Mutations in a Minibinder Designed Against the ISPpu9 Transposase

The target was the ISPpu9 transposase, possibly a single domain of it.

Target sequence: MAEAKSKLKIINPDAAGIDIGSTVHYVCVPEGRDKQHIQKFGCFTVDLHNLAKWLKKCQVRTVAMESTGVYWIPLFQILESYKFEVKLVNARHVKNVPGRKSDVQDCQWLQQLHSYGLLQGSFRPENLFKISER

Starting binder sequence: MFIIETENYRFTVYFYRDDDGELVARVDIRTKDGDEVGTFIWTYNESEIEEVLEKIVIVILLFDQ

The two are predicted to dock like this:
Amino acid sequence: MAEAKSKLKIINPDAAGIDIGSTVHYVCVPEGRDKQHIQKFGCFTVDLHNLAKWLKKCQVRTVAMESTGVYWIPLFQILESYKFEVKLVNARHVKNVPGRKSDVQDCQWLQQLHSYGLLQGSFRPENLFKISER
Amino acid sequence: MFIIETENYRFTVYFYRDDDGELVARVDIRTKDGDEVGTFIWTYNESEIEEVLEKIVIVILLFDQ
Repeated sequence: MAEAKSKLKIINPDAAGIDIGSTVHYVCVPEGRDKQHIQKFGCFTVDLHNLAKWLKKCQVRTVAMESTGVYWIPLFQILESYKFEVKLVNARHVKNVPGRKSDVQDCQWLQQLHSYGLLQGSFRPENLFKISER
Repeated sequence: MFIIETENYRFTVYFYRDDDGELVARVDIRTKDGDEVGTFIWTYNESEIEEVLEKIVIVILLFDQ
């Protein structure tokens, strides 16, 4: 088992996964980038800027997060302003994953899938947010 | 459609075009008891078929641990 896992190629070594919530977001970065590689952040604008700054401190370059509902939109805008690559995951990618029982495990799973290059960022609505913001 | 079975899982792999005309690869994962475990879905261009096949192999290896 350990040798089989060593054959898996890390495609995105600087990848983070974010579990989007209505009041808090859980964020997972690669182990070793912080003493606590999983942290939670609130949904106010200042919290989202702190989230983005923490990702920069952890040398994250690319982020995967779910696009279900509307709660991801403010964070997406802030992450774009910090020049992160953001992959928006839809239901076609992440249905019924094993071991996903909590928000913490959800962000860890997204981080793992993103690091292996298994997530498809279905679209980049670059102009949509600029239009809807304005 | 084809099926790959390992000791603990059954992977059912589909290749098709969706209603929008995009090429799709889908992998449904179930335990041997039939419990749904997970689903992976990718869209791709014809030139990307080898990349998609590699992703399917990675999925199998990930669950075969």

All structures and outcomes described here were computed, with each effect judged at a predicted interface, and none was measured.

Trial 1. Mutating the binder from G to A at position 38 and W to F at position 42 was predicted to weaken binding. Both positions lay in its fourth strand. Neither the starting design nor the variant could be placed reliably on the target, so contacts offered no explanation. The starting sequence remained the working design.

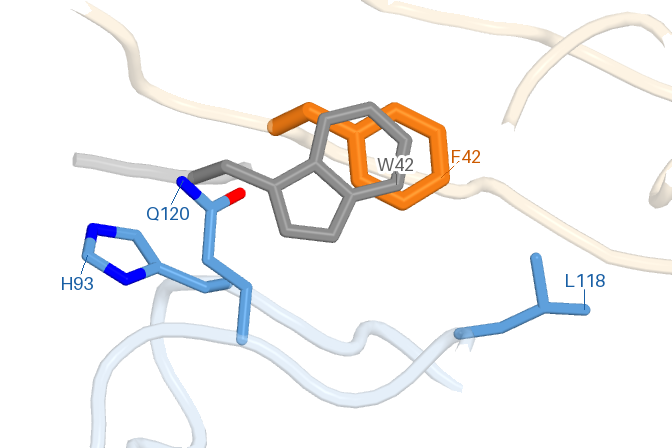
W to F at binder position 42 near target H93, L118 and Q120, with the old side chain gray, the new one orange and target residues blue. Dashes in these pictures mark polar contacts in a single prediction; some don't hold up in repeat predictions, and the text doesn't count them.

Trial 2. Changing D to Y at position 20 and V to A at position 37 was predicted to strengthen binding. The binder now had a credible placement, with A37, in the fourth strand, grazing target N96, V97 and P98. Y20, in a loop, made no consistent contact. The smaller alanine may have let the strand approach the target, although its effect was not isolated. Both mutations were kept.

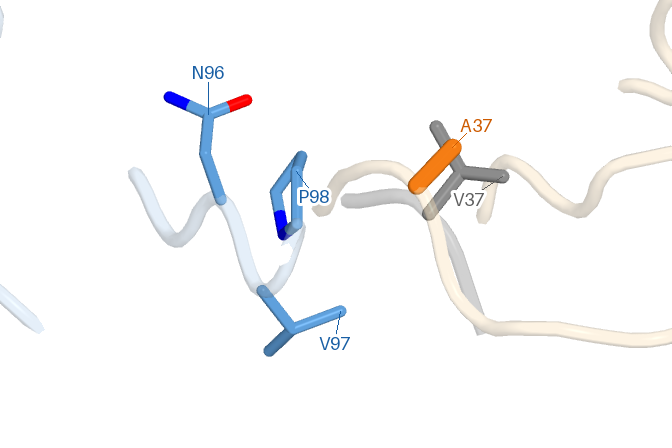
V to A at binder position 37, with target N96, V97 and P98.

Trial 3. G to Y at position 38, with L to F at position 62, was predicted to diminish binding. G38 had lightly touched target K95, while L62, in the binder's helix, had nestled against target L8, W109 and Y116. The variant had no dependable placement. Either aromatic ring might have crowded the interface, and both were discarded.

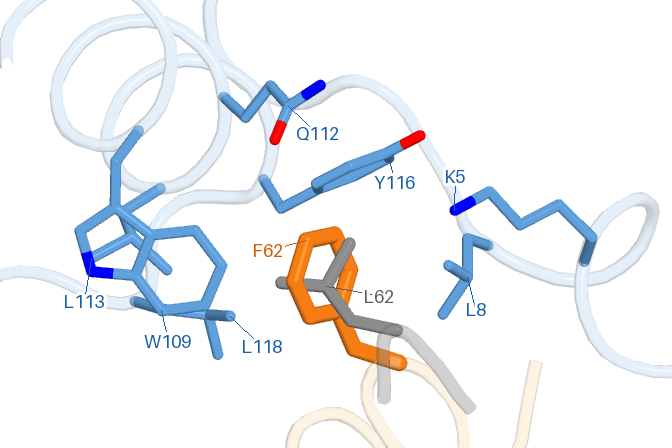
L to F at binder position 62, with target residues including L8, W109 and Y116.

Trial 4. The mutations T to W at position 39 and E to R at position 46 were predicted to boost binding. W39 kept threonine's backbone hydrogen bond with target K95, added a hydrogen bond to the backbone of target R92, and lay against K95. A broad indole ring suits the aliphatic stem of a lysine. Loop position 46 stayed clear of the target, while binder K55 gained a hydrogen bond to the backbone of target G117. The pair entered the working design.

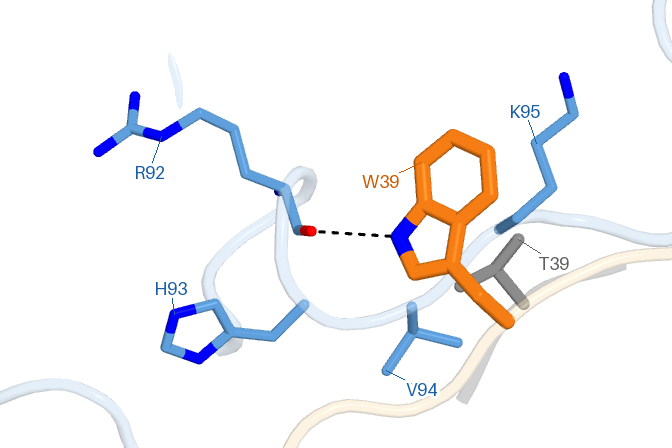
T to W at binder position 39, with target R92, H93, V94 and K95.

Trial 5. Replacing D with N at position 18 and G with A at position 38 was predicted to weaken binding. Position 18, in the second strand, had no lasting contact in either form. G38 had brushed target K95 and V97, whereas A38 brushed only K95, a small difference that did not clearly explain the result. Neither mutation was retained.

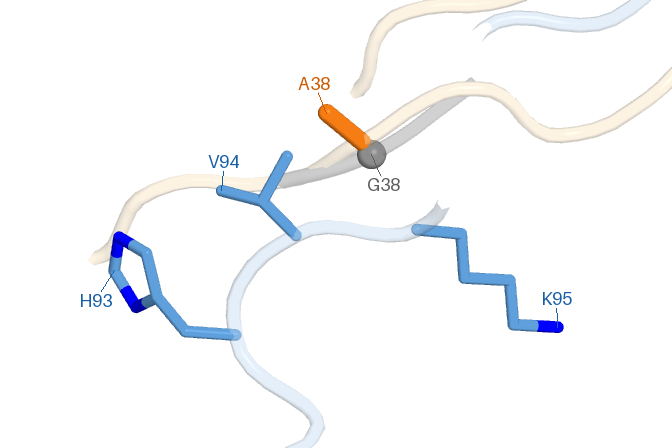
G to A at binder position 38, with target H93, V94 and K95 and the old binder laid onto the new pose.

Trial 6. Y to T at position 20, together with G to K at position 38, was predicted to diminish binding sharply. Y20 had made glancing contact with target R134, and G38 with K95 and V97, but the variant could not be positioned with confidence. A long, positive side chain near target K95 may have been crowded or repelled, though losing tyrosine could also have mattered. The working design stood.

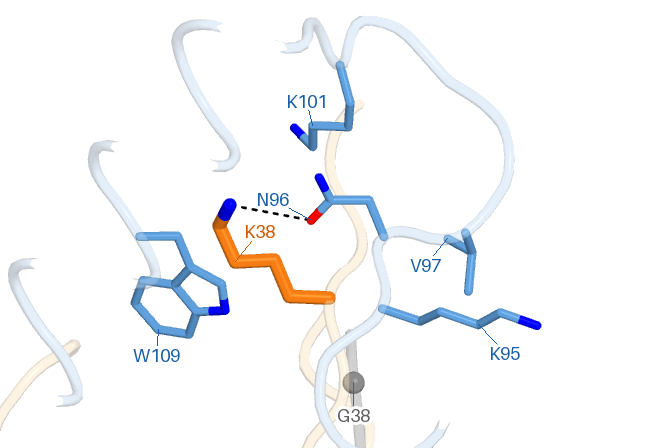
G to K at binder position 38, with target residues including K95, N96 and V97.

Trial 7. Changing G to A at position 38 and I to T at position 58 was predicted to strengthen binding. In the helix, I58 had rested on target L118, and the smaller T58 met both L118 and Y116. A38 skimmed target K95 and N96. Nearby, binder E36 settled against target V97, and A37 formed a backbone hydrogen bond with it. Since A38 had appeared in two unfavorable pairs, threonine may have driven the gain by letting the binder sit closer, but it was not tested alone. Both were carried forward.

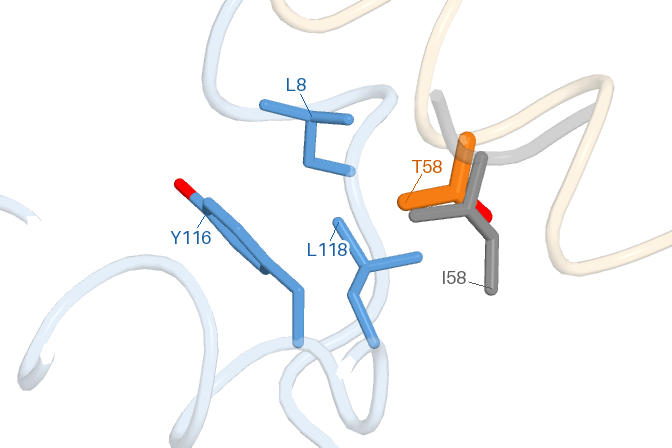
I to T at binder position 58, with target L8, Y116 and L118.

Trial 8. Two helix mutations, E to R at position 54 and K to R at position 55, were predicted to boost binding. E54 had lacked a stable partner, whereas R54 lay against target I11 and hydrogen-bonded to the backbones of Y116 and G117. Arginine's long reach and hydrogen-bond donors suit exposed backbone carbonyls. R55 preserved lysine's bond to target G117 and its contact with L118, and binder T43 gained a hydrogen bond to target Q120. Both arginines joined the working design.

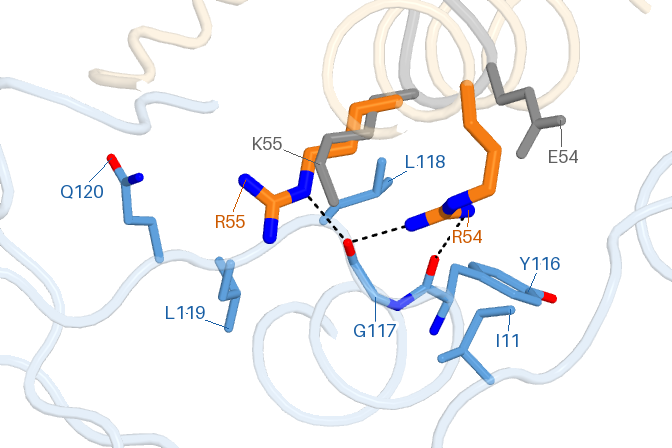
E to R at binder position 54 and K to R at position 55, with target I11 and Y116 through Q120.

Trial 9. Substituting Y for E at position 36 and I for L at position 61 was predicted to weaken binding greatly. E36, in a loop, had just reached target V97, and L61, in the helix, had leaned on target L8. No reliable complex emerged for the variant. The bulky ring or isoleucine's branching near the backbone could have disturbed the fit, and neither was kept.

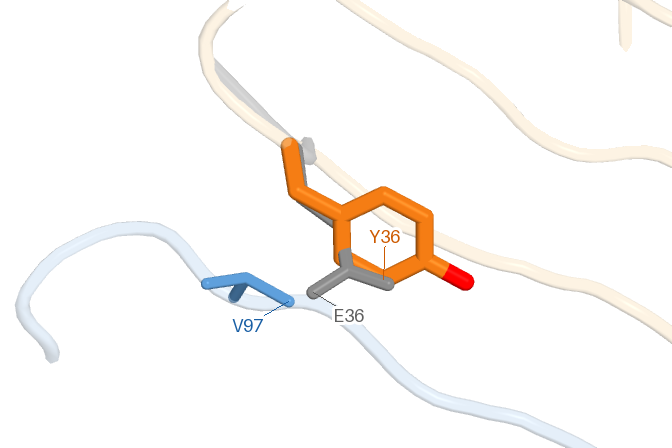
E to Y at binder position 36 beside target V97, with the variant laid onto the earlier design's pose.

Trial 10. E to N at position 36 and A to Q at position 38 were together predicted to diminish binding severely. Light contacts from E36 to target V97, and from A38 to K95, N96 and V97, gave way to an uncertain placement. As with tyrosine and lysine earlier, position 38 may have lacked room for glutamine, although removing the charge at 36 was another possible cause. The pair was dropped.

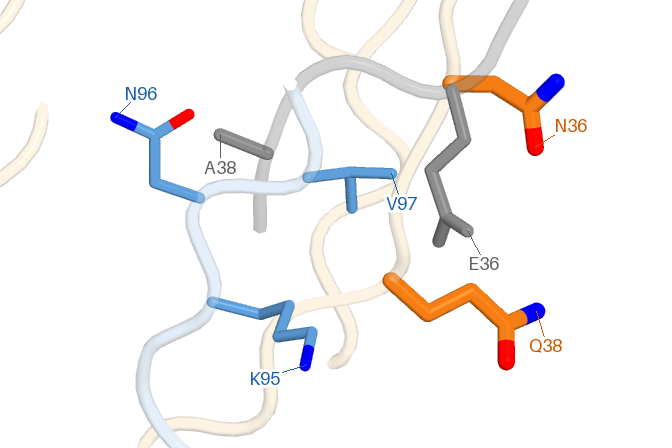
A to Q at binder position 38 and E to N at position 36, with target K95, N96 and V97 and the variant laid onto the earlier design's pose.

Trial 11. In the fourth strand, A to Q at position 37 and F to M at position 40 were predicted to weaken binding. Q37 retained the backbone bond with target V97 and reached R100. M40 kept phenylalanine's contacts with target V94 and L113 and added L118. These gains did not account for the outcome, though flexible methionine may have filled the hydrophobic site less well than a rigid ring. A37 and F40 stayed.

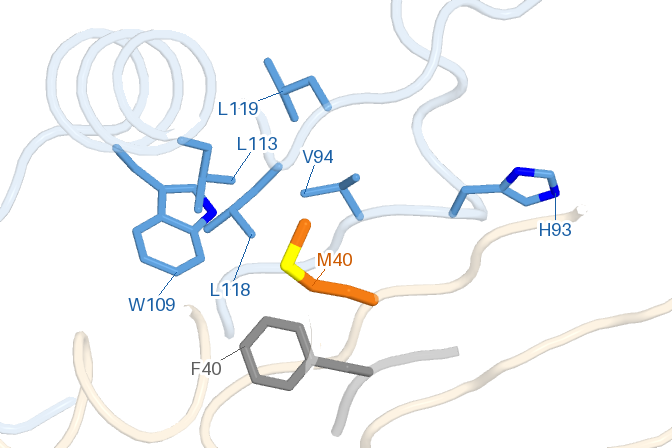
F to M at binder position 40, with target residues including V94, L113 and L118.

Trial 12. Three mutations, M to P at position 1, V to I at position 13 and E to D at position 36, were predicted to strengthen binding. Neither the terminal residue nor position 13, in the second strand, engaged the target before or after. D36 sat firmly against target V97, which E36 had only grazed. The shorter acid plausibly fitted better, though effects on the binder's own fold could not be excluded. All three were adopted.

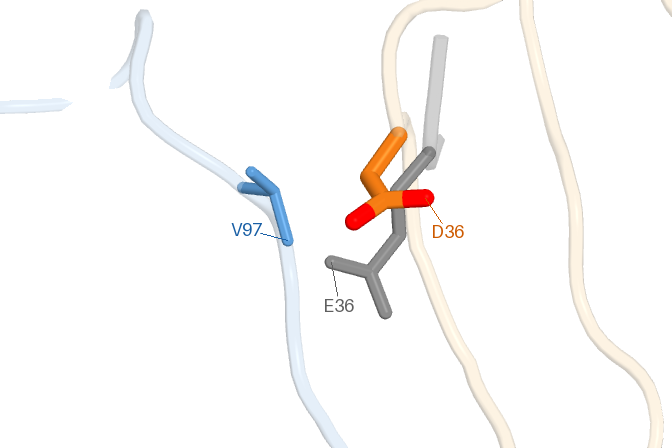
E to D at binder position 36, with target V97.

Trial 13. Mutating A to P at position 38 and R to N at position 55 was predicted to diminish binding by a wide margin. A38 had skimmed target K95 through V97, and R55 had bonded to G117 and rested on L118, but the variant's placement was unresolved. Proline could have distorted the strand, and asparagine was probably too short to replace arginine. The working design was unchanged.

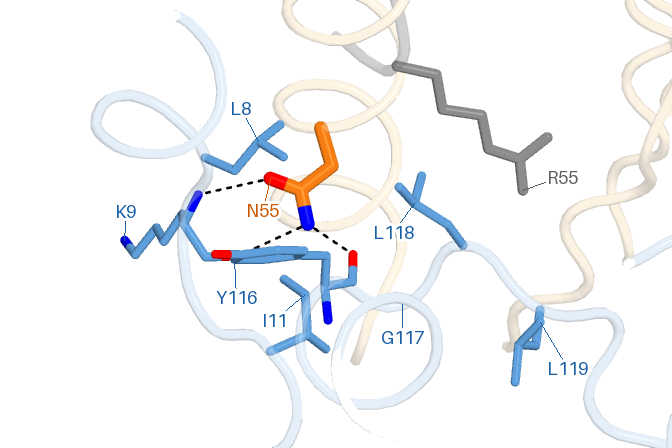
R to N at binder position 55, with target residues including G117 and L118.

Trial 14. W to E at position 39, with L to F at position 62, was predicted to weaken binding substantially. E39 touched target R92 but lost tryptophan's hydrogen bonds to R92 and K95 and its packing against K95 and V97. F62 retained leucine's partners, target L8, W109 and Y116, while binder T58 lost contact with Y116. The lost contacts pointed mainly to position 39, although F62 had also featured in an earlier setback. Both were rejected.

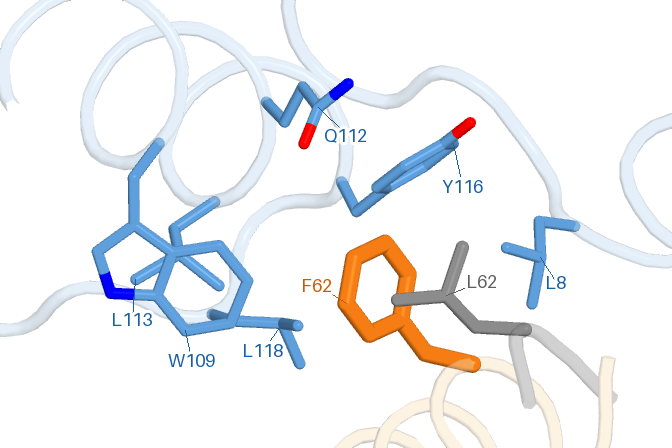
L to F at binder position 62, with target residues including L8, W109 and Y116.

Trial 15. Changing N to R at position 45 and R to K at position 55 was predicted to diminish binding. Loop position 45 had no persistent contact either way. K55 still lay on target L118 but lacked the hydrogen bond to G117. Lysine had made that bond in earlier designs, so arginine may simply have held it more reliably. Neither mutation was carried forward.

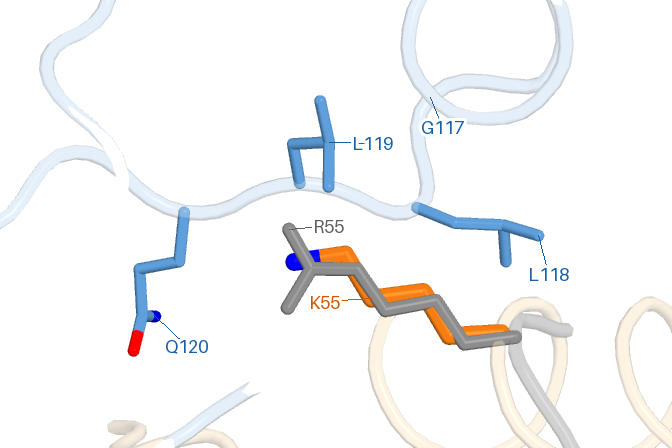
R to K at binder position 55, with target G117 through Q120.

Trial 16. W to R at position 39 and R to E at position 54 were predicted to weaken binding markedly. R39 kept the backbone bond with target K95 but gave up tryptophan's other contacts and placed a positive charge near that lysine. E54 lost arginine's contacts with target I11, Y116 and G117, and binder T58 parted from Y116. Both mutations probably contributed, and both were discarded.

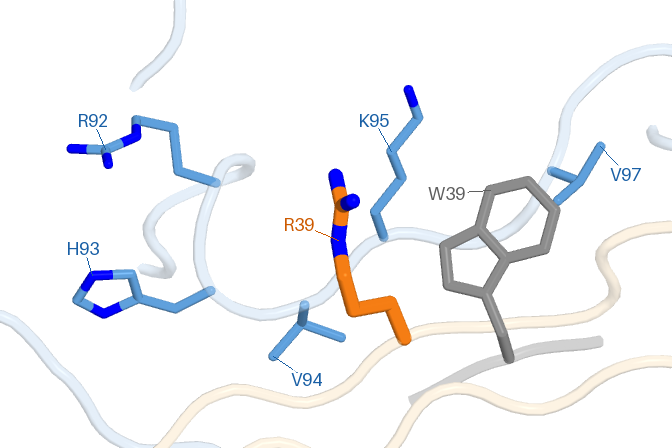
W to R at binder position 39, with target R92 through K95 and V97.

The best design was the one from trial 12. It had a confidently modelled interface and was predicted to bind far more strongly than the starting design.

Final binder sequence: PFIIETENYRFTIYFYRDDYGELVARVDIRTKDGDDAAWFIWTYNRSEIEEVLRRIVTVILLFDQ

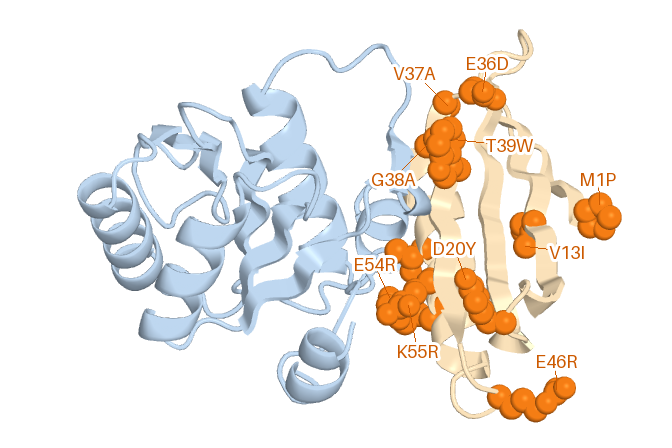
The final complex, with the target pale blue, the binder pale orange and side chains that differ from the start as orange spheres.

The predictions favored a binder that met this target with both a strand and a helix. Along the strand, binder A37, W39 and I41 formed backbone hydrogen bonds with target V97, K95 and H93. The preferred side chains were a short acid at loop position 36, small residues at 37 and 38, tryptophan at 39, and phenylalanine at 40 against target V94, W109 and L113. Binder W42 and T43 added hydrogen bonds to target L118 and Q120, respectively.

On the helix, the predictions favored arginines at 54 and 55 to reach the target backbone at Y116 and G117, and a compact threonine at 58 against Y116 and L118. Hydrophobic binder residues V59, L61, L62 and F63 covered the patch formed by target L8, W109, Y116 and L118.

Because mutations were always tested in combination, individual preferences remained inferences. With that caveat, the predictions argued against large residues or proline at 38, tyrosine or asparagine at 36, either charge at 39, an acid at 54, shorter side chains at 55, and replacing the leucines at 61 and 62.